The target is bacteriophage lambda head decoration protein D: MDLTLTKESYGGSKLSWLGSRHGVDNARTVTIDRSKLATATVTAGIIPAGTPLAKAGTKVAPYTAAEGEVFVGFLLTDQAVKGGGGDIVAPLIDHGRVIVAKLPVAFTAPTNATSFVFV

The starting nanobody, numbered sequentially along its chain: EVQLVESGGGVVQPGGSLRLSCAASGFTISGKVLYWYRQAAGIERELIASIDKDLNGPYVDSVKGRFTISRDNSENTMYLQMNSLRAEDTGLYYCATFYSDEEEISVVWGQGTLVTVSS

The predicted pose of the binder on its target:
């Protein structure tokens, strides 16, 4: 019986950048606006867990620290980006402790108020 | 030994229905956010539906109005009711949740259940 295969080998399974456990049990499910994804992300076919997200109307998009962006949280699982596909439903953590050095992308602290502690 | 086990997959004609189950063992699902993903051949897994302790959804646009996620905490089981099935719904269906052991937070995946819409 190959029971151990299901725990560790299916992508996105380790959230080393999270410094607290509470936020994952009440993560919000949000919609990522596919039209806001960079060409490189679409070509890669995946948005990695730990990607910071910004408000994009009623949806979200990757946070780039561009002027006027409102940071809302981090993506909790790797998300497929299908060729020709629509928007992407994804789990977002919106509070907790984040270990910035372990994030998979460079992260610039947002200017808006957040429910995160960045360490 | 934390485990999720999917069942209920099969071969169905377009327009048909299936009900998938996701049974958890080694932990209780009560209070957790639970997810259904699907994976078509040759692409990454796509989150299609989620349920927290209070609300189901959102759903990815391609399944809205056709699929309903639900949970039964007393049976430690989550469900996906799939109606009006289409050929593009063919794929492996996985349930997932976040789990923390003493050191780390990770994603627990089931092994998947195959849904084939024949046409």
């Amino acid at each position: 019986m190959d029971l151990t295969l299901t725990k560790e080998s299916y992508g996105g399974s380790k959230l080393s950048w999270l410094g607290s456990r509470h936020g994952v049990d009440n993560a919000r499910t949000v919609t990522i606006d596919r039209s806001k994804l960079a060409t490189a992300t679409v070509t890669a076919g995946i948005i990695p867990a730990g990607t910071p997200l910004a408000k994009a109307g009623t949806k979200v998009a990757p946070y780039t620290a561009a002027e006027g962006e409102v940071f809302v949280g981090f993506l909790l699982t790797d998300q497929a980006v299908k060729g020709g596909g629509g928007d992407i439903v994804a789990p977002l953590i919106d509070h907790g402790r984040v270990i910035v050095a372990k994030l998979p992308v460079a992260f610039t602290a947002p200017t808006n108020a957040t429910s995160f502690v960045f360490v | 030994e934390v485990q999720l086990v999917e069942s209920g997959g099969g071969v169905v004609q377009p327009g048909g229905s299936l009900r998938l189950s996701c049974a958890a063992s080694g932990f209780t699902i009560s209070g957790k956010v639970l997810y259904w993903y699907r994976q078509a051949a040759g692409i990454e897994r796509e989150l299609i539906a989620s349920i927290d302790k209070d609300l189901n959804g959102p759903y990815v646009d391609s399944v809205k109005g056709r699929f309903t996620i639900s949970r039964d905490n007393s049976e430690n089981t989550m469900y996906l009711q799939m109606n009006s099935l289409r050929a593009e719904d063919t794929g492996l269906y996985y349930c997932a949740t976040f789990y923390s052991d003493e050191e780390e937070i990770s994603v627990v995946w089931g092994q998947g259940t195959l849904v084939t819409v024949s046409s």

All structures and binding effects here are model predictions, so experiments might show something different.

The first variant carries I105W in CDR3, where Ile105 rests against the target's Leu15, Leu18, Arg21 and Val24. My guess is that I105W weakens binding, so the starting design remains the baseline. No reliable pose emerges for this variant. Tryptophan may simply be too bulky for this largely hydrophobic patch.

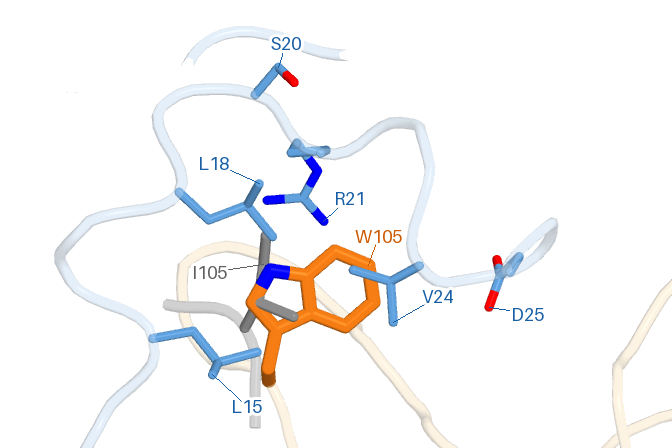
I105W near target Leu15, Leu18, Arg21 and Val24, with the old side chain gray, the new one orange and target residues blue. The close-ups each come from a single predicted structure, whose polar contacts are dashed; the text counts only contacts that most of the models share.

V33Y replaces a CDR1 valine that touches the target's Asn26. With V33Y, the binder likely ranks below the baseline. Its placement on the target is uncertain, so crowding by the larger ring is only a possible explanation.

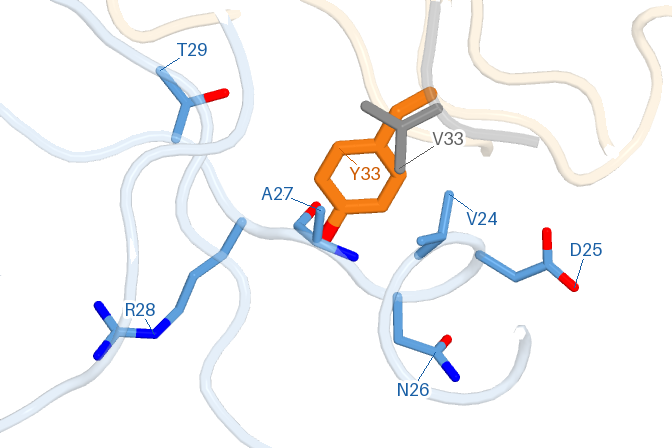
V33Y beside target Asp25, Asn26 and Ala27.

V107G removes a CDR3 side chain that only grazes the target's Lys7, Gly12, Ser13 and Thr77. The result is predicted to be a far looser binder than the baseline, and no dependable pose is found. Valine favors an extended backbone while glycine is flexible, so this residue may matter for holding the loop in shape.

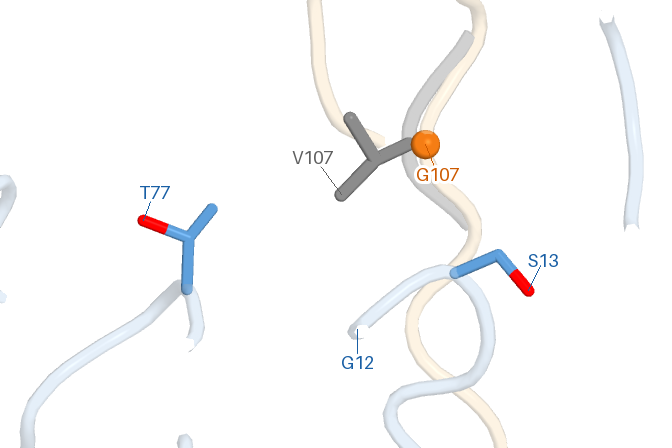
V107G laid onto the baseline's pose, near target Gly12, Ser13 and Thr77.

S100W enlarges a CDR3 serine lying against the target's Arg21. I expect it to leave binding about unchanged, and serine stays. Trp100 touches target Ser20 as well as Arg21, but the binder's Asp101 and Glu102 lose their backbone hydrogen bonds to Arg21. The gain and loss may cancel.

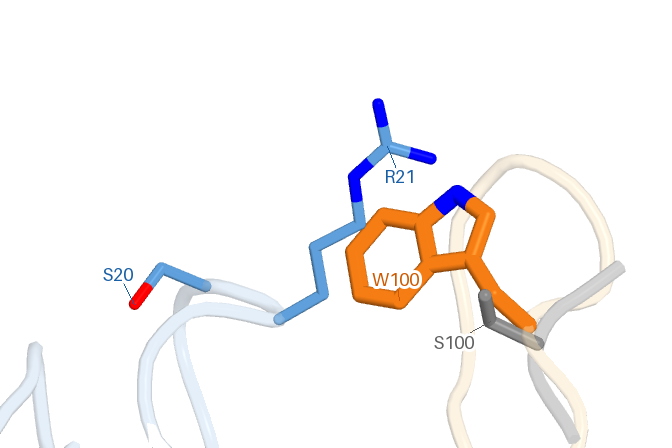
S100W beside target Ser20 and Arg21.

S100K puts a positive charge on the same position next to target Arg21. With this replacement, the binder likely ranks alongside the baseline, which is retained. Lys100 lies against target Arg21 and Val24 and forms a salt bridge with Asp25. Possibly offsetting this, the binder's Val33 leaves target Asn26, and its Asp101 loses the hydrogen bond to Arg21.

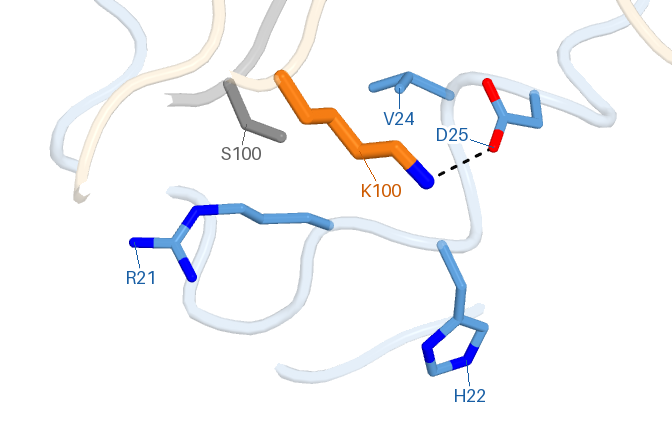
S100K among target Arg21, Val24 and Asp25.

S106W changes a CDR3 serine that just brushes the target's Ser13. The resulting binder is predicted to be tighter and becomes the baseline. Trp106 lies against target Lys7 and Lys14, whose long, positively charged side chains plausibly suit an aromatic ring. The binder's Ile105 also reaches target Ser20, and its Val107 reaches Thr77, although the contact with target Asn26 and the backbone hydrogen bonds to Arg21 are lost.

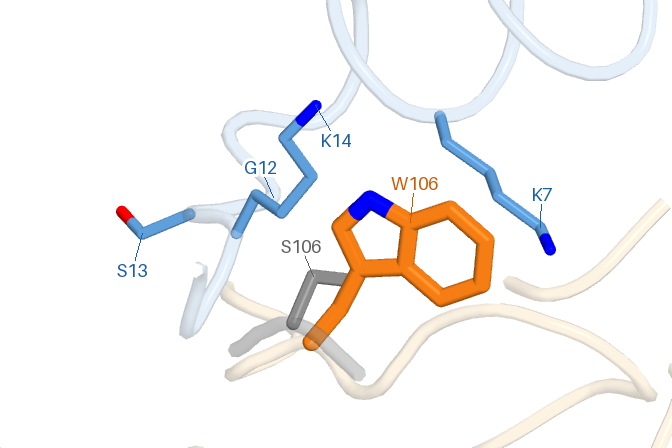
S106W near target Lys7, Ser13 and Lys14.

Y99G strips the ring from a CDR3 tyrosine that has no lasting contact with the target. My guess is that it weakens binding, so tyrosine stays. Gly99 makes no lasting contact either, leaving the result unexplained by the interface. Tyrosine may support the loop's own structure.

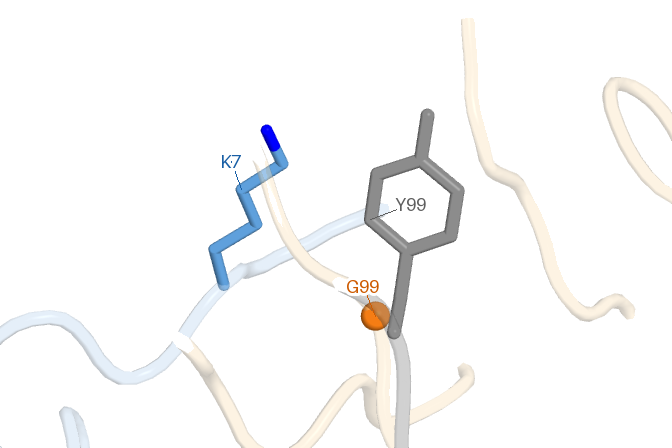
Y99G shown with target Lys7.

The next variant combines V33T and F98I. Val33 now skims target Asp25 and Ala27, while Phe98 in CDR3 nestles among target Leu15, Val24, Leu76 and Thr77. With both replacements, the binder likely ranks below the baseline. Thr33 hydrogen bonds to the backbone of Asp25, but Ile98 reaches only Val24 and Leu76. Lost hydrophobic packing may outweigh the polar gain, though neither replacement is tested alone.

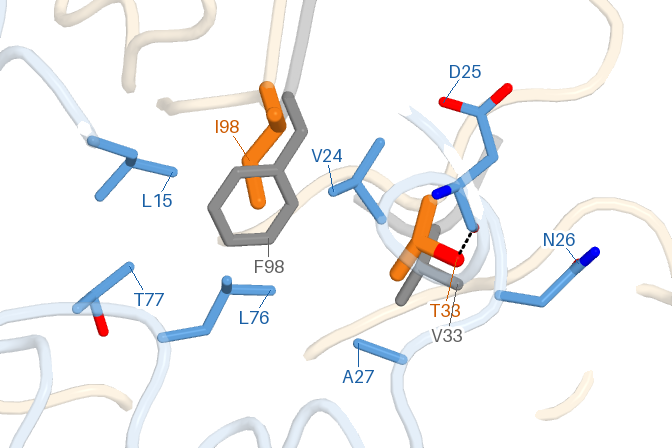
V33T and F98I with target Leu15, Val24, Asp25, Leu76 and Thr77.

F98S and Y99L together replace that same nestled phenylalanine and its neighbor, which has no steady target partner. This variant is predicted to bind far more loosely than the baseline. Ser98 touches target Val24 and hydrogen bonds to its backbone, but gives up Leu15, Leu76 and Thr77. The binder's Trp106 also loses target Lys14. An underfilled hydrophobic patch is a plausible cause, although Y99L may contribute.

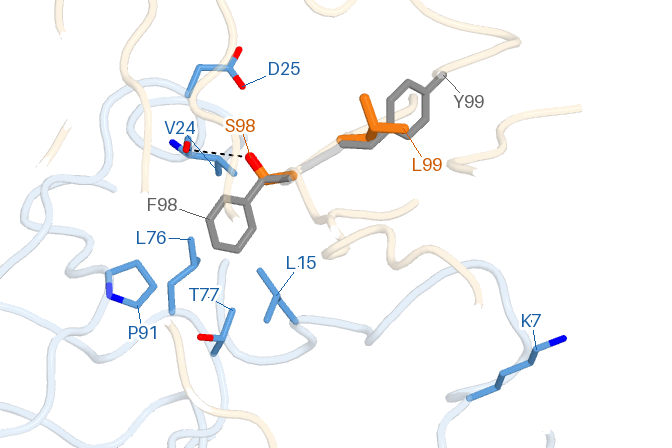
F98S and Y99L with target Leu15, Val24, Leu76 and Thr77.

S100E makes the serine beside target Arg21 acidic. I expect weaker binding, and the baseline stands. Glu100 still touches Arg21 but forms no salt bridge, while the binder's Trp106 gains contact with target Gly12. Since tryptophan and lysine are tolerated here in the starting design, the trouble is probably charge rather than size, perhaps repulsion from target Asp25.

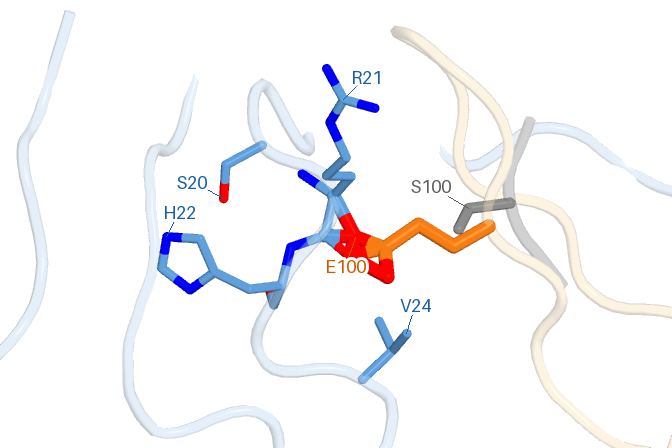
S100E near target Ser20, Arg21, His22 and Val24.

I105V shortens an isoleucine that now touches target Leu15, Leu18, Ser20 and Arg21 and shares a backbone hydrogen bond with Leu15. With I105V, the binder likely ranks above the baseline, and the replacement is carried forward with S106W. Val105 keeps the hydrogen bond and most of the packing, trading Ser20 for Val24. Taken with the tryptophan result, this suggests a snug site suited to a compact hydrophobic residue.

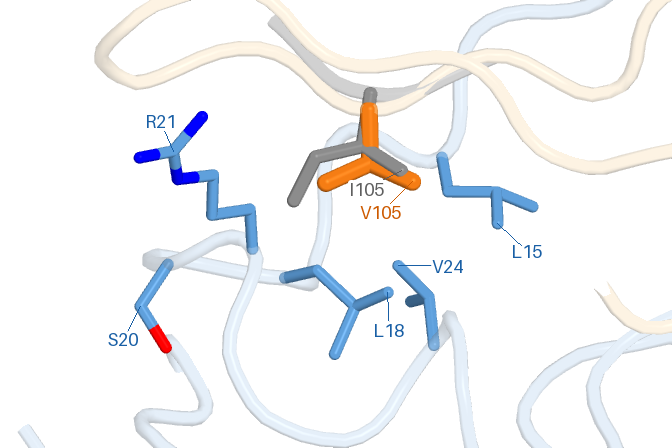
I105V among target Leu15, Leu18, Ser20, Arg21 and Val24.

E104R and V105I reverse a CDR3 charge and restore the isoleucine. Glu104 forms a salt bridge with target Lys14, and Val105 occupies the site just described. The resulting binder is predicted to be far looser than the baseline. The pose shifts: Arg104 only grazes target Ser9 and Arg21, Ile105 pairs its backbone with target Tyr10 instead of Leu15, and the framework loses interactions with target Ile46, Thr77 and Ala80. Repulsion between arginine and Lys14 could drive the shift, but its share cannot be separated from that of V105I.

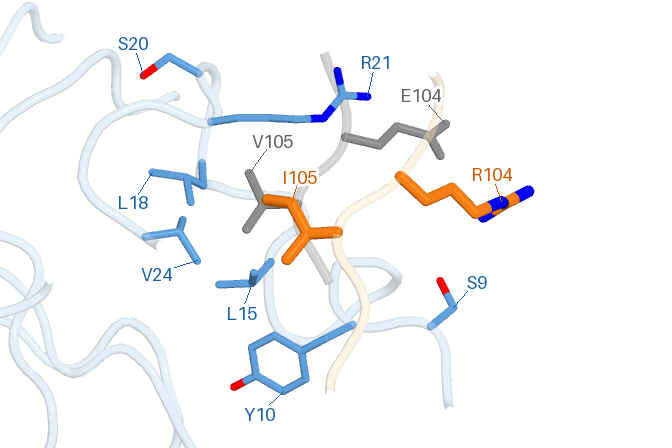
E104R and V105I with target Ser9, Tyr10, Leu15, Arg21 and Val24.

V33T is now paired with W106Y. Val33 lightly touches target Asp25, Asn26 and Ala27, and Trp106 covers target Lys7, Ser13 and Lys14. My guess is that the pair weakens binding, so neither is kept. Thr33 again bonds to the backbone of Asp25. Tyr106 holds the lysines but loses Ser13, and the binder's Val105 loses its packing against target Leu15. The smaller ring may be responsible, though a cost from threonine cannot be excluded.

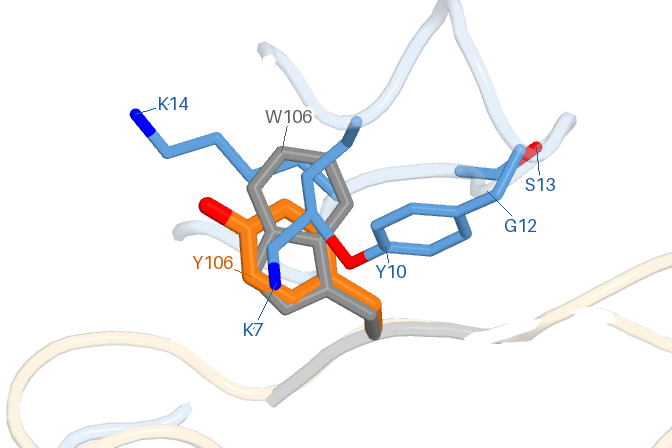
W106Y near target Lys7, Ser13 and Lys14.

W106V alone replaces the tryptophan spanning target Lys7, Ser13 and Lys14. With valine there, the binder likely ranks below the baseline. Val106 still reaches the lysines but not Ser13. Every variant at this position is consistent with the idea that a broad ring covers this target strand best.

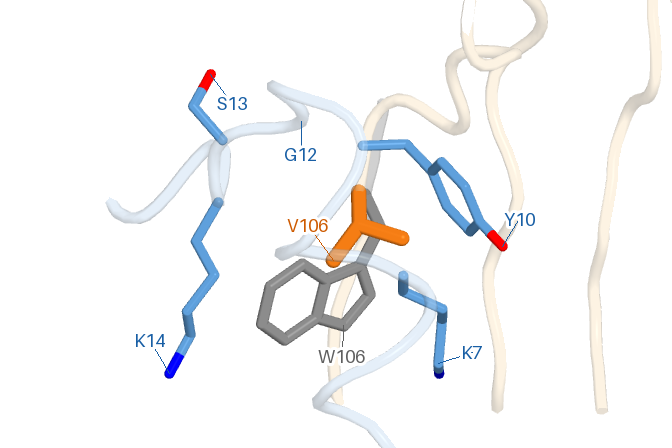
W106V near target Lys7, Ser13 and Lys14.

P58V and D101T change a CDR2 proline resting on target Thr29 and a CDR3 aspartate with no persistent target contact. The result is predicted to be a tighter binder and becomes the baseline. Val58 still rests on Thr29, and Thr101 just brushes target Arg21, so the contacts explain little. Freeing the backbone from proline or removing a charge from an acidic loop might help, but neither replacement can be credited alone.

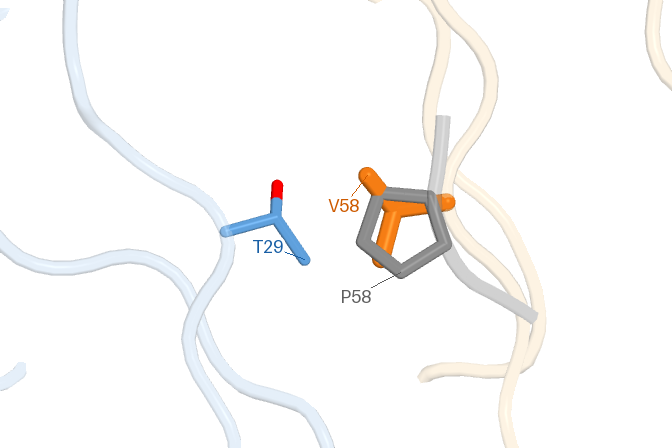
P58V beside target Thr29.

F98Y adds a hydroxyl to the ring seated among target Leu15, Val24, Leu76 and Thr77. I expect binding to be about unchanged, and phenylalanine stays. Tyr98 keeps the hydrophobic contacts and hydrogen bonds to Thr77, while the binder's Tyr37 loses its own hydrogen bond to that residue. This looks like an exchange of partners with little net benefit.

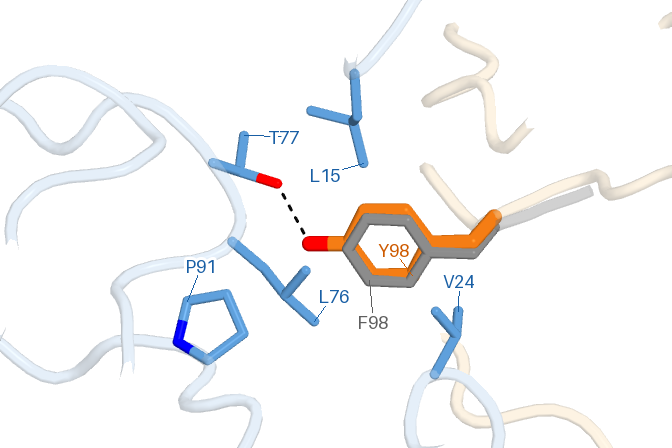
F98Y among target Leu15, Val24, Leu76 and Thr77.

The best design overall carries P58V, D101T, I105V and S106W. It has a confidently modelled interface and is predicted to bind far better than the start.

Its sequence is: EVQLVESGGGVVQPGGSLRLSCAASGFTISGKVLYWYRQAAGIERELIASIDKDLNGVYVDSVKGRFTISRDNSENTMYLQMNSLRAEDTGLYYCATFYSTEEEVWVVWGQGTLVTVSS

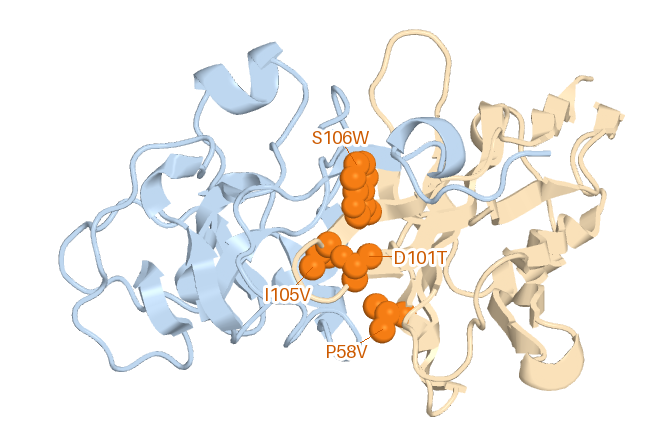
The final complex, with the target pale blue, the binder pale orange and side chains that differ from the start as orange spheres.

Against this target, the predictions favor a CDR3 with side chains sized to each patch. They prefer an aromatic ring at binder position 98 against target Leu15, Val24 and Leu76, a compact valine at 105 by target Leu15 and Leu18, and a broad tryptophan at 106 across target Lys7 and Lys14. Glutamate at 104 appears worth keeping for its salt bridge to Lys14. The binder's Val105, Val107 and framework Trp109 pair their backbones with target Leu15, Ser13 and Gly11, respectively.

Elsewhere, the modelled interface uses salt bridges from binder Lys32 and Glu46 to target Asp25 and Lys82, a hydrogen bond from binder Tyr37 to target Thr77, and hydrophobic framework packing around target Val89, none of which is varied here. Valine at 58 and threonine at 101 are favored as a pair. The predictions argue against bulky rings at 33 or 105, glycine at 99 or 107 and glutamate at 100, and, less certainly, against smaller residues at 98 or a positive charge at 104.